User: The target is UPF0102 protein EA412_04760, from Bacteroidota.

Target sequence: MSMENLEKGKKGEKLAKEYLLNKGYSIIAENWRSGRSEIDIIAKIENTLVFAEVKTRSTDYFGHPEESIGKQKKKMLQRGANNFLEDYAFEVEVRFDVISIIITNTQRKIYHIEDAFFMIEDDEGFRSVD

Starting minibinder: QSLLDDLLYILGILQDLMEEAGATPEEAEEFYRRFGEIVANPQPDVFEQIQALVKDLSRRIRARRRQ

In silico complex, binder last:
Amino acid sequence: MSMENLEKGKKGEKLAKEYLLNKGYSIIAENWRSGRSEIDIIAKIENTLVFAEVKTRSTDYFGHPEESIGKQKKKMLQRGANNFLEDYAFEVEVRFDVISIIITNTQRKIYHIEDAFFMIEDDEGFRSVD
Amino acid sequence: QSLLDDLLYILGILQDLMEEAGATPEEAEEFYRRFGEIVANPQPDVFEQIQALVKDLSRRIRARRRQ
Repeated sequence: MSMENLEKGKKGEKLAKEYLLNKGYSIIAENWRSGRSEIDIIAKIENTLVFAEVKTRSTDYFGHPEESIGKQKKKMLQRGANNFLEDYAFEVEVRFDVISIIITNTQRKIYHIEDAFFMIEDDEGFRSVD
Repeated sequence: QSLLDDLLYILGILQDLMEEAGATPEEAEEFYRRFGEIVANPQPDVFEQIQALVKDLSRRIRARRRQ
């Protein structure tokens, strides 16, 4: 693990936050942790609570497939969202987004993928990680 | 990076997410067909079209899996 990768991750999360703020979201939490779960950004727009994962692509992403969102990462994200919602006092719709940030030497591009196939099992309470 | 490279990167992310969401073979086939149609002749609003596809299928998969 290099300091360069940490700096790119921090830069991507900063860009995602600025993007969301410019789009009218309010930021509820950043890097929210509960147990082993961490959620990059928790945001709100109108009556929707949004759990967003930030994916920052470097120039060498194509050579490293385990940097994709894996099964274990998704299980931890779902668990974290459920844990956050247990203490959230307001009735809201829930959405899971991915914010893809592509940083090259000459460009920064942001692709916000809303409602990105994640399932939160709110009527079952707790969902099995398997 | 070209638009095609970005779309392939995005496709990879969506592919993983769709599988983890428990998409049926029919839902996956529909996604790939519609994604392919969008990117075969990309319009200026290509990302908006991809976003609409994702929202449509995500909503349908979520509704099918929910009681």

Model: Every structure and binding outcome here is computed, and none is measured.

User: Does L17V weaken or strengthen the binder's grip?

Model: Neither; the predicted grip is essentially unchanged. In helix 1, valine keeps leucine's packing against target A116, F117 and F118, so a smaller hydrophobe seems sufficient. The starting design remains the reference, the best so far, on which each variant is built.

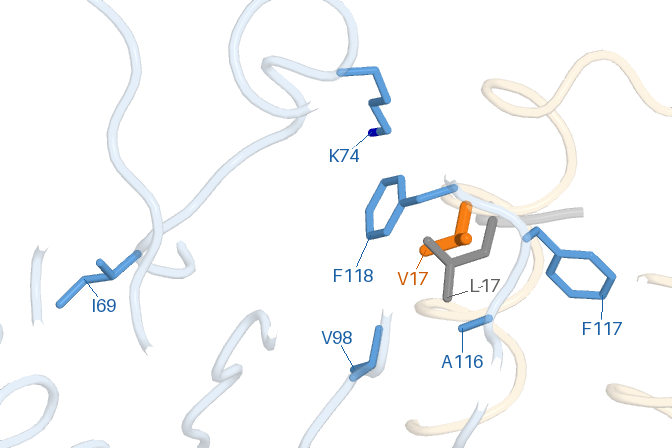
L17V near target A116, F117 and F118, with the old side chain gray, the new one orange and target residues blue. Only one of the repeated predictions is pictured each time, with dashes for its possible hydrogen bonds; only those that persist from model to model count as bonds in the text.

User: Say whether E20A raises binding.

Model: It does, in the prediction. Glutamate in helix 1 lies against target K71 and K74 without forming a salt bridge, and alanine keeps only K74. The contacts don't explain the gain, but this variant becomes the reference.

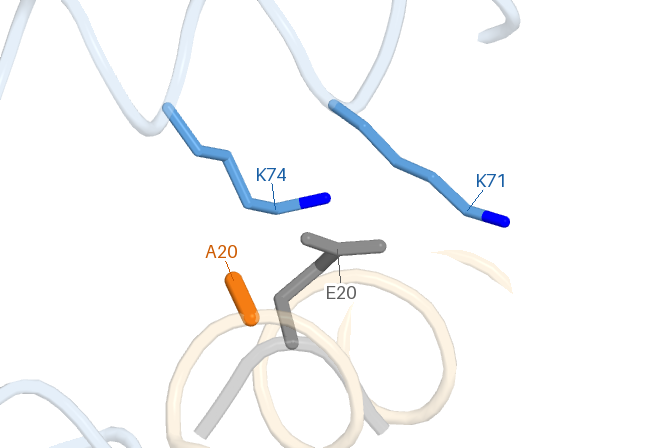
E20A beside target K71 and K74.

User: Should D6W go into affinity maturation?

Model: No; it is predicted to undermine binding severely. D6 in helix 1 forms salt bridges with target R57 and K109 and a hydrogen bond with Y111. Bulky, uncharged tryptophan cannot replace those bridges, perhaps explaining why no reliable pose emerges.

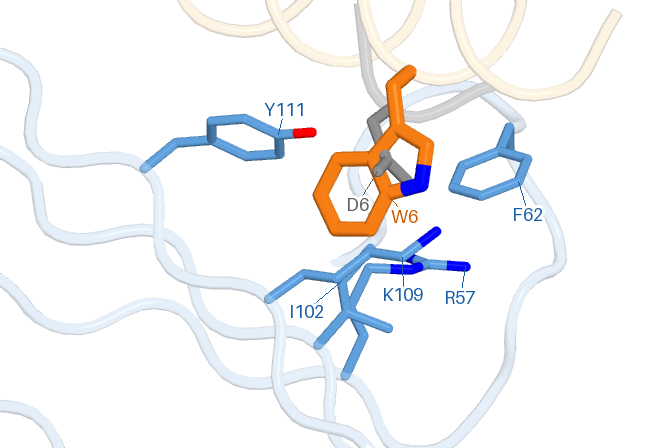
D6W among target R57, K109 and Y111.

User: Does F31Y/R65S loosen or tighten the grip?

Model: It greatly loosens the modelled grip. F31 in helix 2 rests on target F117, whereas tyrosine finds no steady partner. Position 65 in helix 3 only grazes the target either way. Binder K55 also loses its salt bridge to target E114, and neither change can be blamed alone.

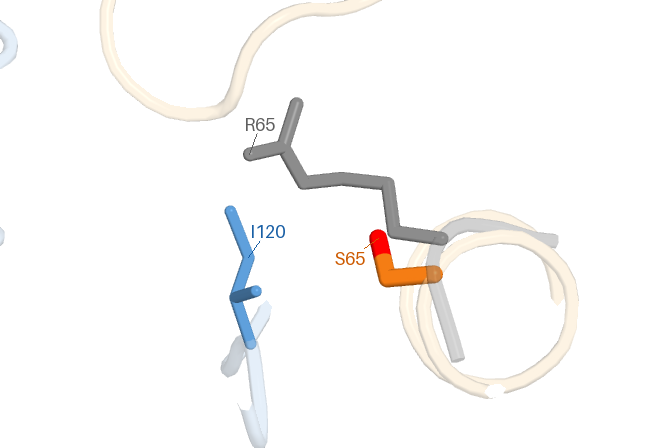
R65S near target I120, with the old binder laid onto the new pose.

User: Say whether L14F improves binding.

Model: It doesn't; predicted binding falls sharply. L14 in helix 1 sits against target I113, and with phenylalanine there is no convincing placement, suggesting too little room for a ring.

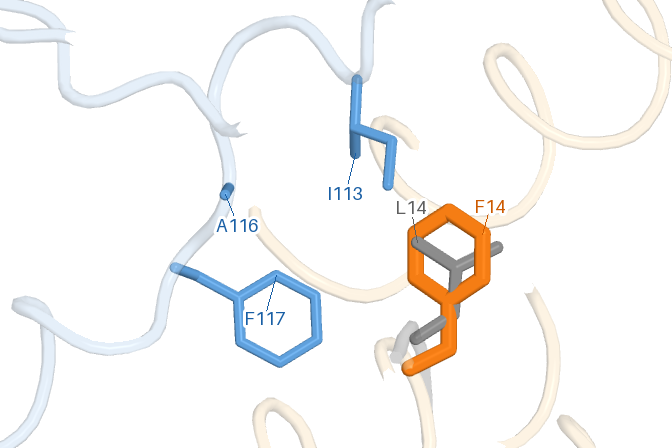
L14F near target I113, A116 and F117.

User: Should F47Y be carried forward?

Model: No; computed binding is weaker. Both rings reach target Y111 from helix 3, but binder D6 loses its salt bridge to target R57. How the added hydroxyl would cause that is unclear.

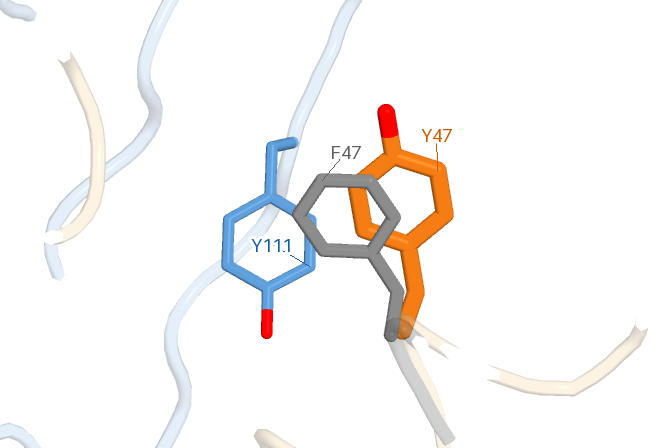
F47Y beside target Y111.

User: Does M18Y weaken or strengthen the hold?

Model: Neither; the predicted hold is about the same, so the reference stays. Both side chains meet target F117 from helix 1, suggesting room for an aromatic ring here.

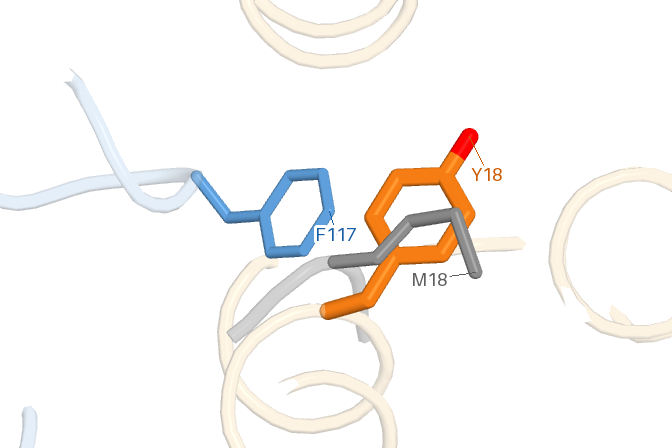
M18Y beside target F117.

User: Say whether L17K/F31M raises binding.

Model: It doesn't; modelled binding drops steeply, with no dependable pose. In the reference, L17 touches target F96 and F117, and binder F31 also meets F117. A charge in that aromatic patch is plausibly costly, though losing the F31 ring may contribute.

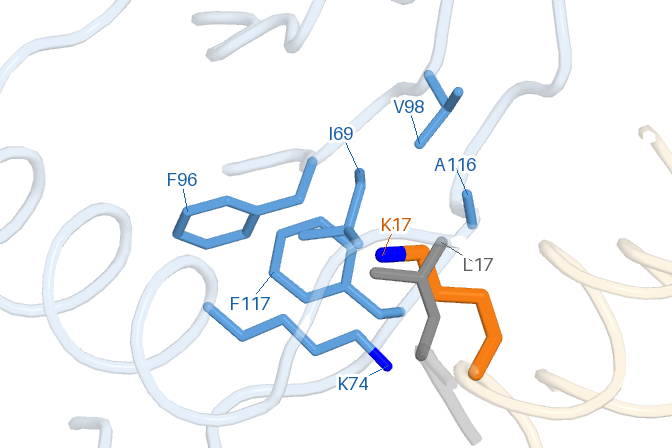
L17K near target F96 and F117.

User: Does K55F belong in the next round?

Model: No; it is expected to reduce binding. Binder K55 in helix 3 forms a salt bridge with target E114. Phenylalanine lies against target E114 and D115, an acidic stretch that probably suits lysine better.

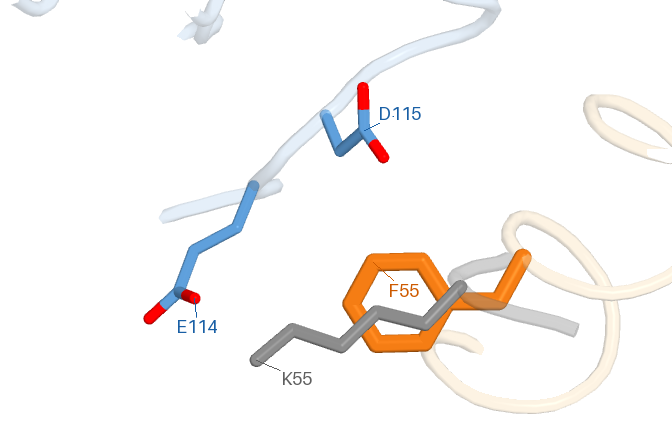
K55F beside target E114 and D115.

User: Is the grip weaker or stronger with D6L/L14F?

Model: Far weaker, by prediction, and the binder has no trustworthy placement. Leucine removes the charge that pairs with target R57 and K109, while L14F, beside target I113, is already damaging alone.

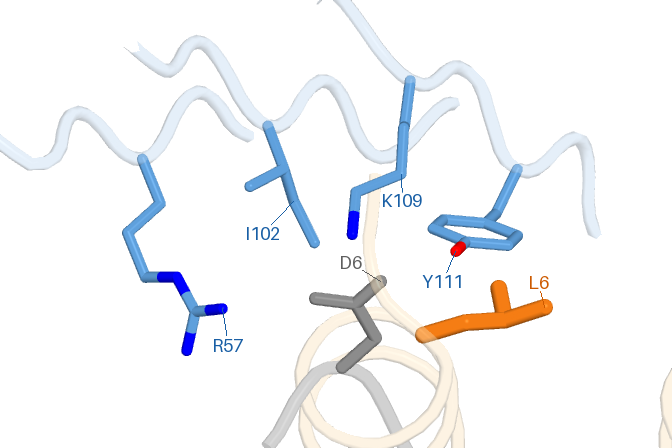
D6L near target R57, K109 and Y111, with the variant laid onto the earlier design's pose.

User: Say whether L17Y/F47R increases binding.

Model: It doesn't; predicted binding declines. Tyrosine spreads across target I69, V98 and A116 through F118. Arginine keeps the contact with target Y111 and hydrogen-bonds to the I110 backbone, but binder D6 loses its bridge to target R57. Added contacts need not mean improvement.

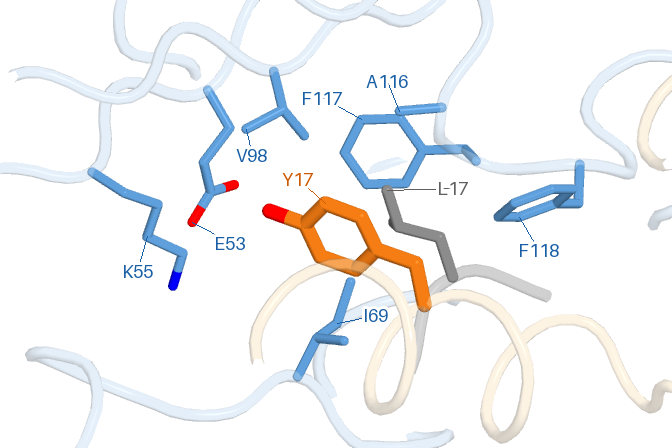
L17Y among target I69, V98, F117 and F118.

User: Should I10Y go into affinity maturation?

Model: No; computed binding is much weaker. I10 in helix 1 leans on target Y111, and tyrosine leaves the pose uncertain, possibly by crowding that strand.

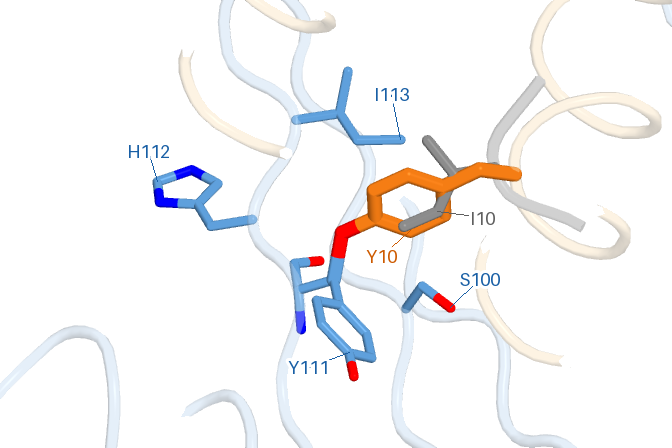
I10Y near target Y111 and I113.

User: Does Y9R/E19Y weaken or strengthen the grip?

Model: It weakens the predicted grip. In helix 1, Y9 rests on target R57 and I102. Arginine adds hydrogen bonds to target S100 and the K55 backbone, but its charge may repel R57, which loses its bridge to binder D6. Position 19 goes from brushing target K71 to no stable contact, and its share is unknown.

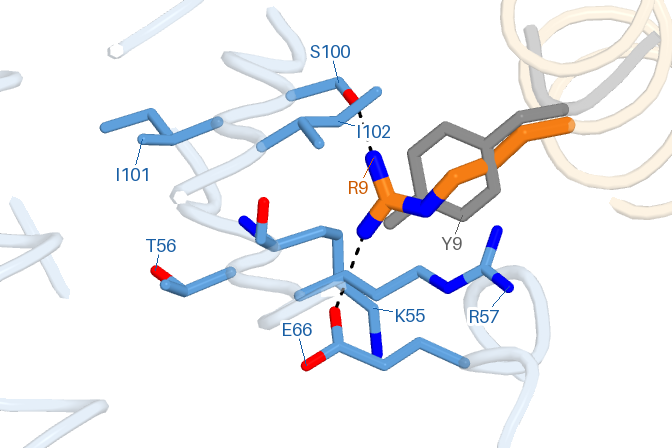
Y9R among target K55, R57, S100 and I102.

User: Say whether F47M/S58N raises binding.

Model: It does, as modelled, and both changes join E20A in the reference. In helix 3, methionine preserves packing on target Y111. Asparagine keeps serine's hydrogen bond to the target D115 backbone and exchanges contact with F117 for F118. Either change could be responsible.

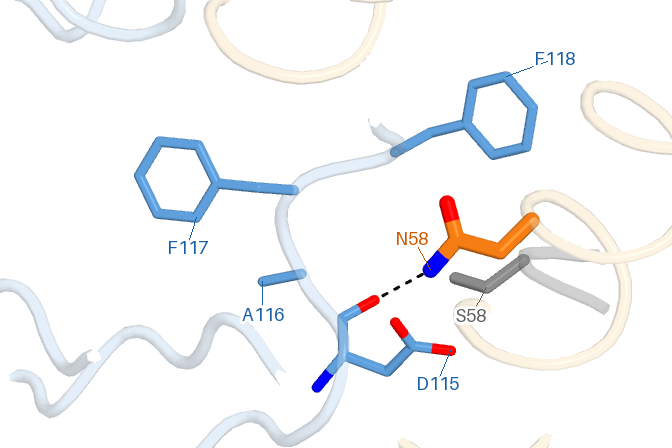
S58N near target D115, F117 and F118.

User: Should L14W be carried forward?

Model: No; predicted binding suffers badly. Tryptophan scarcely meets target I113, where leucine packs. As with phenylalanine, the ring is probably too large.

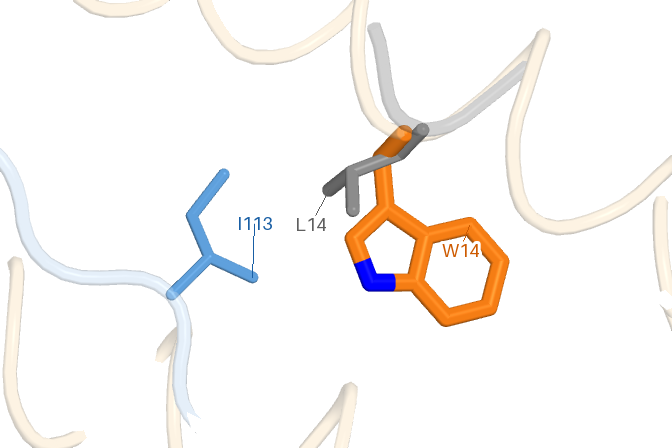
L14W beside target I113.

User: Does I13L/N58L loosen or tighten the hold?

Model: It loosens the computed hold drastically, leaving no reliable pose. I13 in helix 1 touches target K55, and leucine branches differently. At 58, leucine's side chain cannot hydrogen-bond to the target D115 backbone. Either difference could matter.

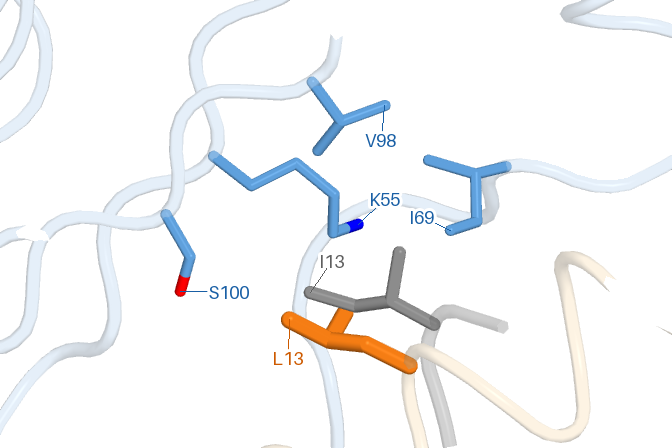
I13L near target K55, I69, V98 and S100.

User: Say whether N58R improves binding.

Model: It does in the prediction, making this the reference. Arginine keeps target F118, lies along D115 and hydrogen-bonds to the backbone of M119 instead of D115, so its reach may help. Binder A20 and R62 gain contacts with target G70 and I120 respectively, while binder D16 leaves target S68.

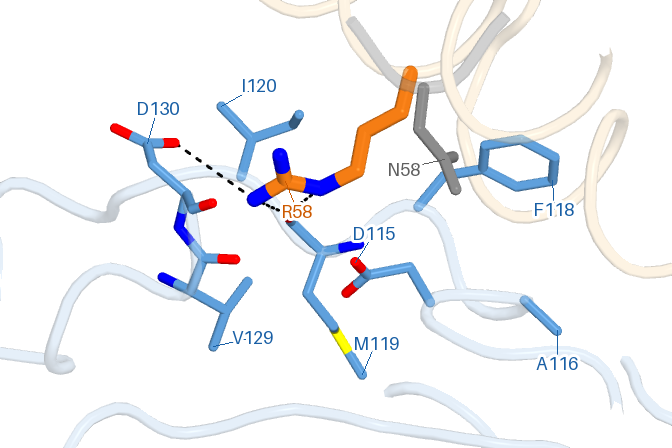
N58R among target D115, F118 and M119.

User: Should V54Y/R62K go into affinity maturation?

Model: No; expected binding falls heavily. In helix 3, tyrosine trades valine's packing on target F118 for a hydrogen bond to the A116 backbone, while lysine keeps target I120 and adds F118. Despite new hydrogen bonds elsewhere, binder L17 and M18 both lose F118, suggesting that the pair disrupts a hydrophobic cluster.

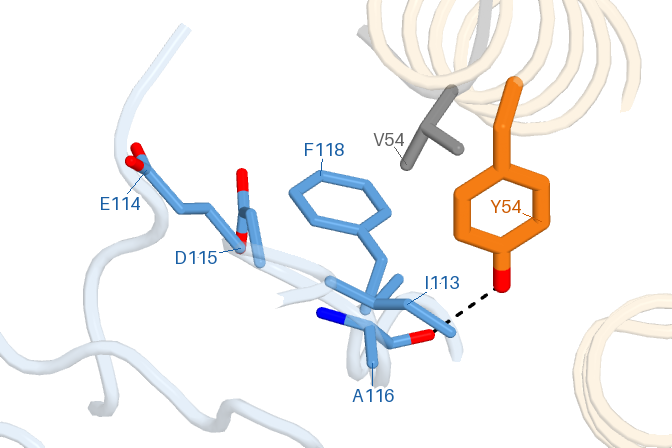
V54Y near target A116 and F118.

User: Does Q51E weaken or strengthen the grip?

Model: It greatly weakens the modelled grip. Q51 in helix 3 hydrogen-bonds to the target E114 backbone. Glutamate only skims that region, probably because it cannot donate that bond and brings negative charge near E114. Binder R58 also gives up its bond to target M119 for bonds to D115.

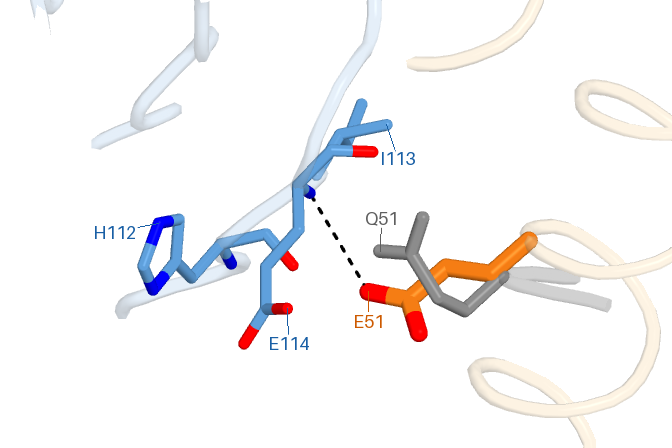
Q51E beside target H112, I113 and E114.

User: Which design is best overall?

Model: The one carrying E20A/F47M/S58R, which is predicted to bind far better than the start.

Final sequence: QSLLDDLLYILGILQDLMEAAGATPEEAEEFYRRFGEIVANPQPDVMEQIQALVKDLRRRIRARRRQ

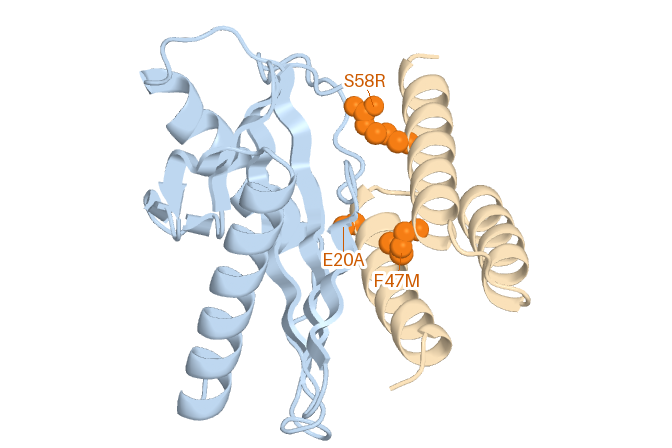
The final complex, with the target pale blue, the binder pale orange and side chains that differ from the start as orange spheres.

User: What does this target want from a binder?

Model: The predictions favor hydrophobic packing along the target's Y111 and I113 strand and its F117 and F118 loop. On the binder, that means aliphatic I10 and L14, leucine or valine at 17, methionine or tyrosine at 18, probably a compact residue at 54, and methionine or phenylalanine at 47.

Around that core, they favor aspartate at 6 facing target K109, glutamine at 51 for the target E114 backbone, and arginine at 58 reaching target M119. They also prefer alanine to glutamate at 20, and lysine to phenylalanine at 55.

They disfavor aromatic rings at binder positions 6, 10 and 14, tyrosine at 47 and glutamate at 51. Positive charge at 9 or 17 and tyrosine at 31 or 54 also look risky, though that evidence comes only from paired changes.